# Editing a nanobody against PilT

The target is the twitching motility protein PilT from *Salinisphaera*.

Target sequence, possibly a single domain of the protein: MIIVDTNVIVAGLITHNPAAPTARLLDAVVSGQVRPLLSAALLDEYRAALLRPKIRKLHGLGEAQIDELLARIVHHAMWREPAASGSSAPDKGDNHLWDMLYAEPAATLVTGDLRLLDTPPFEARVVRVQDYDPDPH

Starting nanobody, numbered sequentially along the chain: QVQLVESGGGLVQSGDSLRLSCTASGRTIGLYSVGWYRQAPGKRRELVADISPDGSTNYADSVKGRFTISRDNTKDTVYLQMNSLKPEDTAVYYCNAKHRYVSADYWGKGTQVTVSS

Every structure and outcome here is a computer prediction, unconfirmed by experiment.

## 1. Positions 31, 101 and 104

Q: What do Leu31→Asn in CDR1, and Tyr101→Phe and Ala104→Leu in CDR3, do to the starting design?

A: Together they are expected to help, and this variant becomes the incumbent, the design that further edits build on. Where Leu31 rested against the target's Leu13, Asn31 hydrogen-bonds to its backbone. Phe101 gives up tyrosine's hydrogen bond to target Asp27 and trades contact with Val30 and Leu69 for Leu13. Leu104 reaches target Gln65, which alanine only grazed. The whole binder also shifts, so no single edit can take the credit.

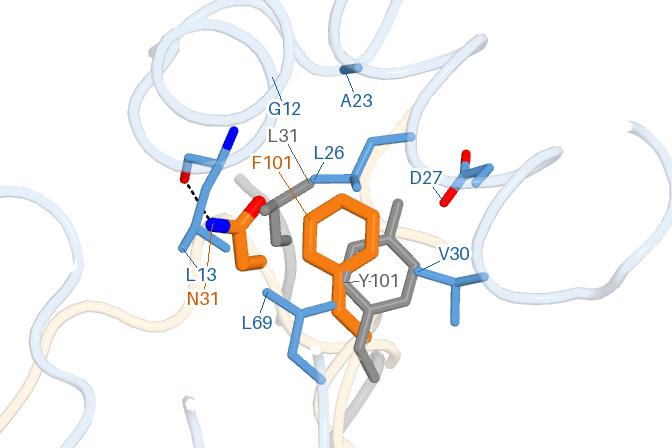
Tyr101→Phe and Leu31→Asn near target Leu13, Leu26 and Asp27, with old side chains gray, new ones orange and target residues blue. Dashes in these pictures mark polar contacts in a single prediction; the text counts only contacts that most of the models share.

## 2. Positions 27, 54 and 103

Q: How does a variant with Arg27→Leu in CDR1, Asp54→Met in CDR2 and Ser103→Trp in CDR3 fare?

A: It scores below the incumbent. Met54 gains contact with the target's Pro18 and Ala19, but Leu27 cannot replace arginine's hydrogen bond to the target backbone at Gly60. Trp103 keeps a backbone hydrogen bond to target Glu68 while losing serine's side-chain bonds to Glu68 and Arg72. The lost polar contacts may outweigh the added packing.

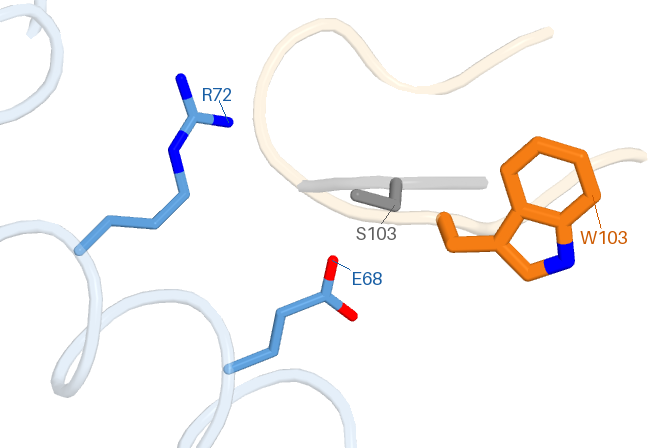
Ser103→Trp beside target Glu68 and Arg72.

## 3. Position 100

Q: What happens with Arg100→His alone, in CDR3?

A: The edit is expected to hurt badly. Arg100 forms a salt bridge with the target's Asp27 and hydrogen-bonds to the backbone of its Pro18. Histidine is shorter and mostly uncharged, so it probably cannot do both jobs. The variant has no reliable predicted placement, leaving its contacts unknown.

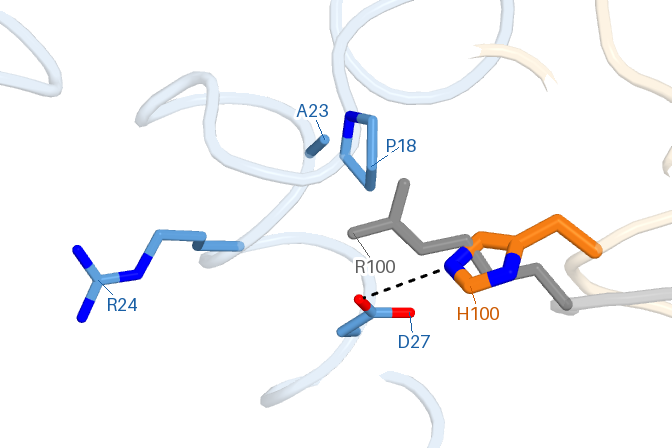
Arg100→His with target Pro18, Arg24 and Asp27.

## 4. Position 103

Q: What is the effect of Ser103→Ala?

A: This variant is expected to be a much weaker binder. The backbone hydrogen bond to target Glu68 survives, but the hydroxyl that bonded to Glu68 and Arg72 is gone. The binder's Arg100 also stops packing against target Asp27. Since the edit removes only a hydroxyl, that small group appears to matter a great deal beside these charged residues.

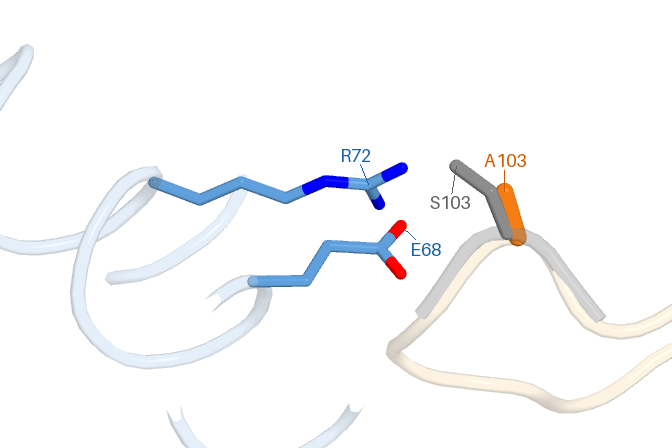
Ser103→Ala next to target Glu68 and Arg72.

## 5. Position 103

Q: And Ser103→Val?

A: It scores far below the incumbent, and the binder cannot be placed with confidence. Valine has a branched, nonpolar side chain, which plausibly leaves the target's Glu68 and Arg72 without the hydrogen-bonding partner that serine supplied.

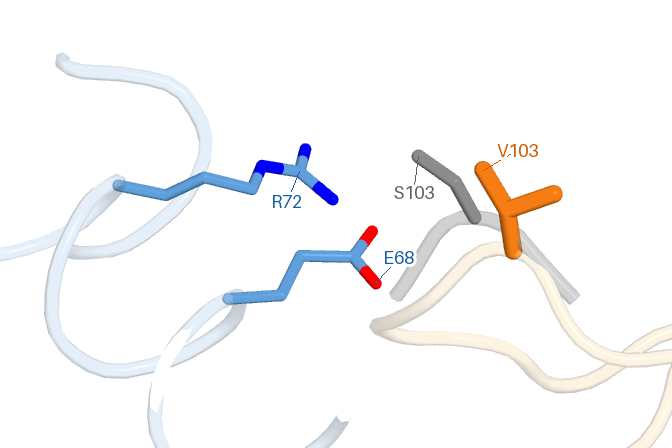
Ser103→Val with target Glu68 and Arg72.

## 6. Positions 99, 101 and 103

Q: What comes of combining His99→Asn, Phe101→Tyr and Ser103→Thr in CDR3?

A: The variant scores about level with the incumbent, which stays. Asn99 touches target Leu61 as histidine did, and Tyr101 adds hydrogen bonds to the target's Asp27 and the backbone of Ala23. Thr103 keeps both kinds of hydrogen bond to target Glu68, though not the one to Arg72. The binder shifts and CDR1 changes partners, so gains and losses may cancel. Threonine resembles valine in shape but carries a hydroxyl, which again hints that this group matters.

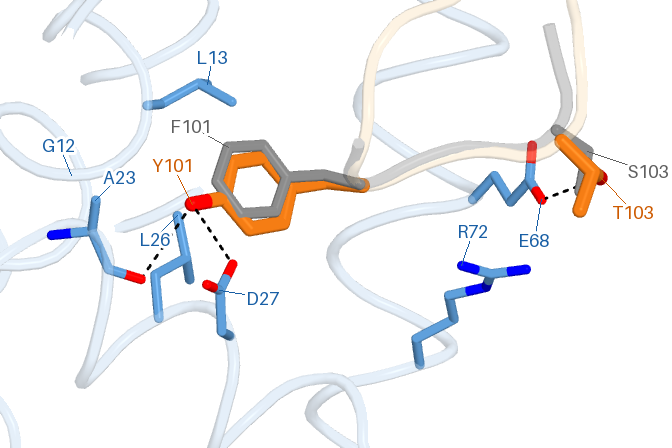
Phe101→Tyr and Ser103→Thr among target Ala23, Asp27, Glu68 and Arg72.

## 7. Positions 101, 102 and 103

Q: How do Phe101→Tyr, Val102→Leu and Ser103→His work out together?

A: They are expected to hurt. Tyr101 hydrogen-bonds to target Asp27 and reaches Val30 and Leu69. However, Leu102 loses valine's contact with target Leu69, and His103 merely brushes target Arg72, with no bonds left to Glu68. Losing Glu68 is a likely cost, although the edits are not separated here.

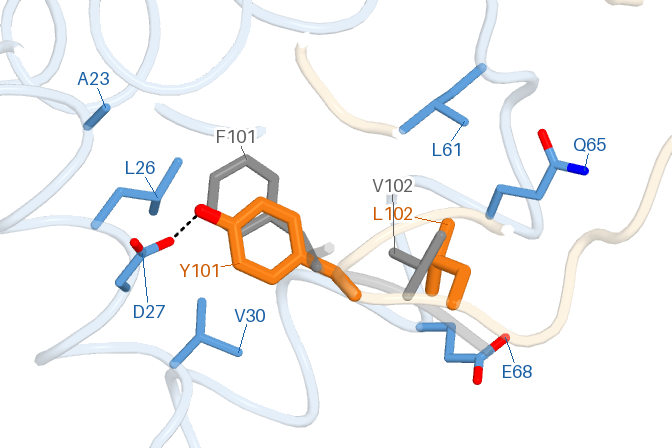
Phe101→Tyr and Val102→Leu near target Asp27, Val30, Leu61 and Gln65.

## 8. Position 100

Q: What does Arg100→Gln do?

A: The result is expected to be a far weaker binder. No trustworthy arrangement of the complex emerges. Glutamine can donate hydrogen bonds, but it lacks the positive charge that pairs with target Asp27 and has less reach toward Pro18. Polarity alone seems insufficient here.

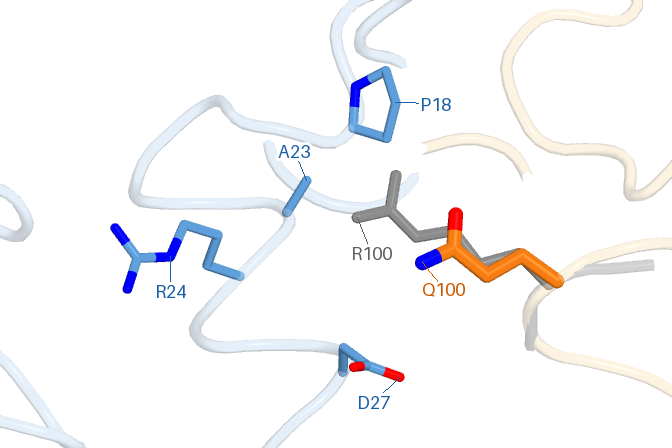
Arg100→Gln alongside target Pro18, Ala23 and Asp27.

## 9. Position 101

Q: Where does Phe101→Trp leave the design?

A: It scores above the incumbent and replaces it. Trp101 retains phenylalanine's contacts with the target's Leu13, Leu26 and Asp27, extends to Gly12, Ala23, Val30 and Leu69, and adds a hydrogen bond to Asp27. Its backbone still bonds to target Arg72.

The larger ring probably fills this mostly hydrophobic pocket better, while its NH suits the aspartate. That apparently outweighs losses elsewhere, including the bond from binder Arg27 to target Gly60 and some packing by binder Pro53 and Arg100.

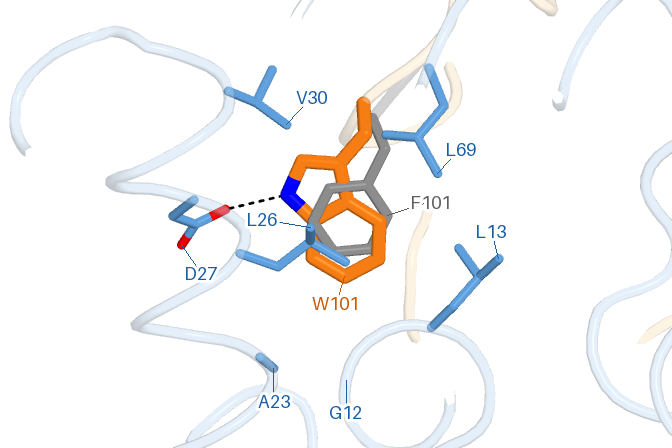
Phe101→Trp amid target Leu13, Leu26, Asp27, Val30 and Leu69.

## 10. Position 101

Q: What follows from Trp101→Lys?

A: This edit is expected to hurt severely, and the prediction settles on no dependable binding position. Lysine could in principle pair with target Asp27, but a thin, charged chain is probably a poor substitute for a broad ring against Leu13, Leu26, Val30 and Leu69.

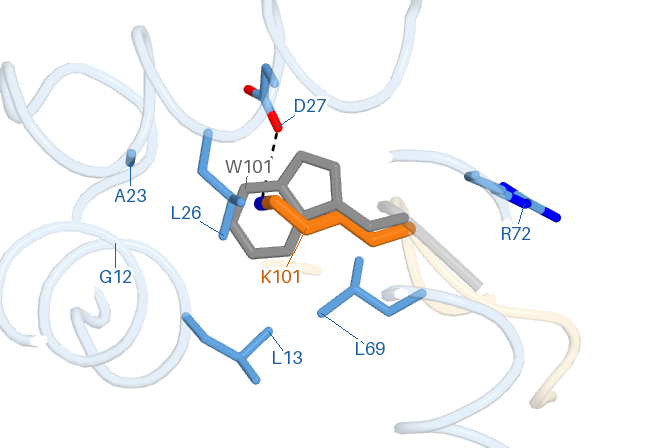
Trp101→Lys with target Leu13, Leu26, Asp27 and Leu69.

## 11. Positions 28, 31 and 104

Q: What if Thr28→Ser in CDR1 joins the reversions Asn31→Leu and Leu104→Ala?

A: The variant is expected to be a weaker binder. Ser28 gains contact with target His16 and a hydrogen bond to the backbone of Thr15. Leu31 lies against target Leu13 and Pro18 but cannot make asparagine's bond to the Leu13 backbone, and Ala104 hardly reaches target Gln65. Binder Arg100 also loses its bond to target Pro18. Any of these losses could contribute.

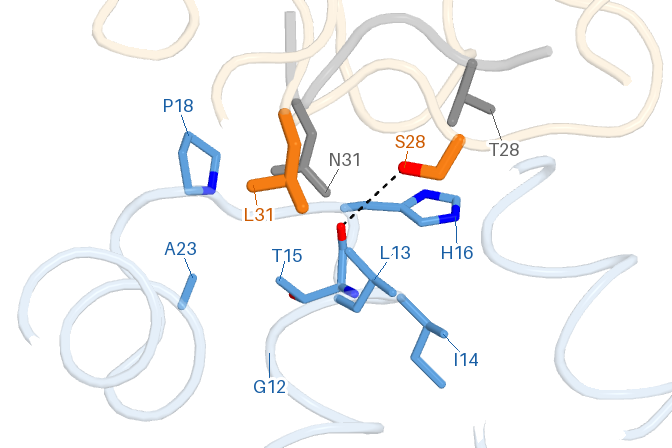
Asn31→Leu and Thr28→Ser by target Leu13, Thr15, His16 and Pro18.

## 12. Positions 28, 31 and 99

Q: How do Thr28→Ser and Asn31→Leu fare alongside His99→Asn?

A: This combination scores far below the incumbent. Ser28, like threonine, only skims target His16. Leu31 exchanges the bond to the target's Leu13 backbone for contact with Thr15 and Pro18, and Asn99 largely lets go of target Leu61. Both variants that restore Leu31 fall behind, suggesting that asparagine is useful, but these modest contact changes do not fully explain so large a drop.

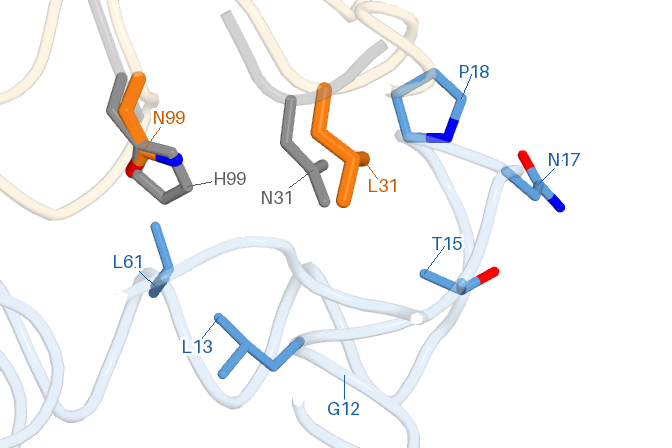
Asn31→Leu and His99→Asn near target Leu13, Pro18 and Leu61.

## 13. Positions 53, 100 and 102

Q: What results from Pro53→Val in CDR2 with Arg100→Tyr and Val102→Ile?

A: The set is expected to hurt greatly, and the new contacts cannot be reliably modelled. Pro53 had little contact to lose, whereas Val102 sat closely against the target. Tyr100 cannot form a salt bridge with target Asp27, which makes it a suspect given the single edits at that position.

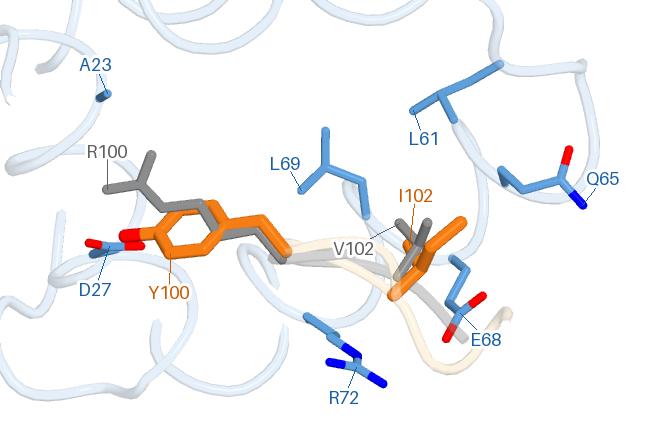
Val102→Ile and Arg100→Tyr laid onto the incumbent's pose, with target Asp27, Leu61 and Leu69.

## 14. Position 102

Q: What about Val102→Phe by itself?

A: It is expected to make a much weaker binder, with no convincing placement on PilT. Valine fits among the target's Leu61, Gln65, Glu68 and Leu69. A phenyl ring may be too bulky for that space, even though the neighbouring position accommodates tryptophan.

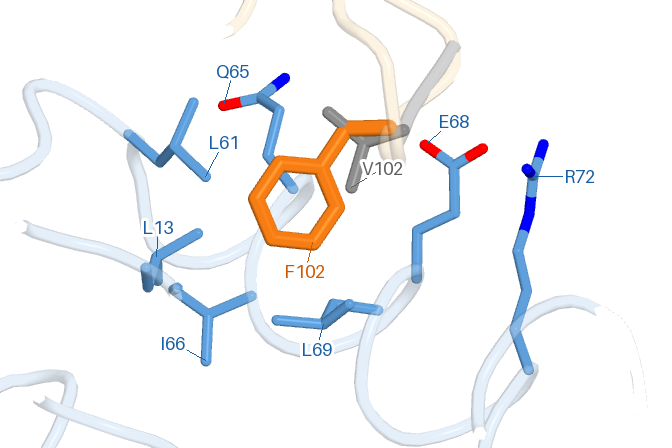
Val102→Phe overlaid on the incumbent's pose, among target Leu61, Gln65, Glu68 and Leu69.

## 15. Positions 27, 28 and 104

Q: How does the design respond to Arg27→Thr, Thr28→Ile and Leu104→Arg?

A: The variant is expected to be a stronger binder and becomes the incumbent. Thr27 hydrogen-bonds to the target backbone at His59, where arginine simply leaned on Gly60. Ile28 turns a glancing contact into packing against target Ile14, His16 and Leu58, a patch that plausibly suits a larger hydrophobic side chain. Arg104 touches target Gln65 as leucine did. The new contacts point toward CDR1, but no variant isolates these edits.

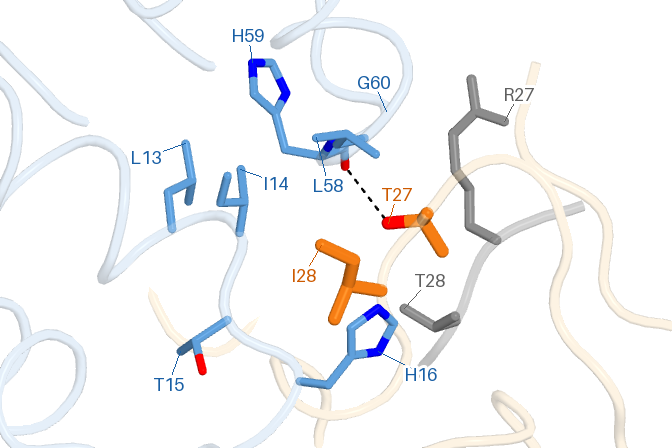
Thr28→Ile and Arg27→Thr beside target Ile14, His16, Leu58 and His59.

## 16. Positions 26, 30 and 31

Q: What do Gly26→Phe, Gly30→Lys and Asn31→Phe do in CDR1?

A: They are expected to hurt substantially, and the binder's position becomes uncertain. Both glycines made only faint contact with the target, but they may permit a loop shape that larger residues disfavor. Phe31 also lacks the amide that bonded to the target's Leu13 backbone.

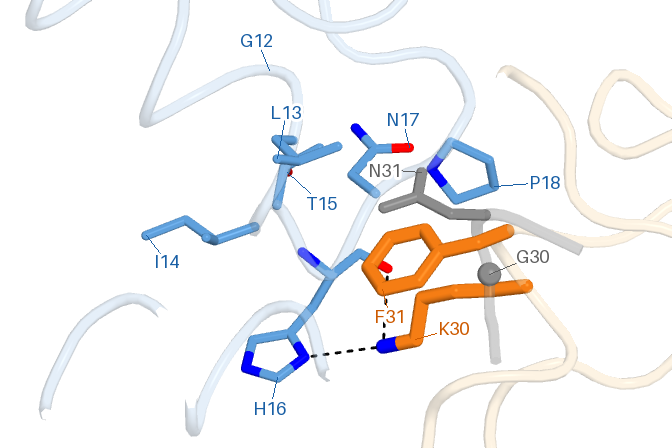
Asn31→Phe and Gly30→Lys near target Leu13, His16 and Pro18.

## 17. Positions 32, 102 and 103

Q: What is the effect of Tyr32→Arg in CDR1 with Val102→Ala and Ser103→Tyr?

A: The variant scores far below the incumbent and yields no reliable complex. Tyr32 was only marginally in contact with the target. Alanine likely underfills valine's place beside target Leu61 and Leu69, and Tyr103 probably holds its hydroxyl too far out to reproduce serine's bond to target Glu68.

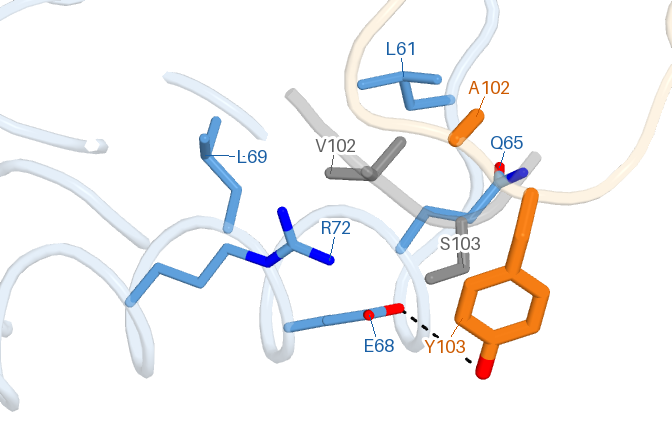
Val102→Ala and Ser103→Tyr with target Leu61, Glu68 and Leu69.

## What PilT wants from a binder

The best design is variant 15, which scores far above the start, with a moderately confident predicted interface. It carries Arg27→Thr, Thr28→Ile, Leu31→Asn, Tyr101→Trp and Ala104→Arg.

Final sequence: QVQLVESGGGLVQSGDSLRLSCTASGTIIGNYSVGWYRQAPGKRRELVADISPDGSTNYADSVKGRFTISRDNTKDTVYLQMNSLKPEDTAVYYCNAKHRWVSRDYWGKGTQVTVSS

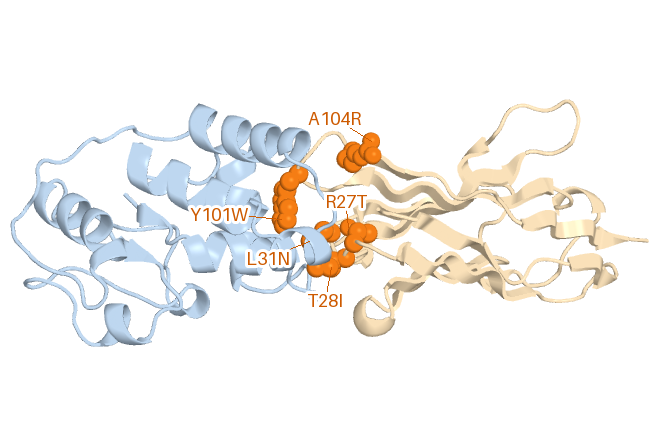
The final complex, with the target pale blue, the binder pale orange and side chains that differ from the start as orange spheres.

The predictions favor an interface carried by binder positions 100 to 103. Position 100 calls for arginine, long and positive, linking the target's Asp27 and Pro18 backbone. At 101, tryptophan does best, offering a broad aromatic surface and a hydrogen bond to target Asp27. Position 102 suits a compact hydrophobic valine. Position 103 favors a small hydroxyl side chain facing target Glu68: serine, or possibly threonine.

The supporting positions are less certain because they changed in groups. The predictions lean toward Thr27 and Asn31 for hydrogen bonds to the target backbone, Ile28 for packing by target Ile14 and Leu58, His99 against target Leu61, and a side chain at 104 long enough to reach target Gln65.

They disfavor removing the charge at 100, putting lysine at 101, placing a bulky ring at 102 or losing the small hydroxyl side chain at 103. Loading positions 26, 30 and 31 together with large residues is also expected to hurt.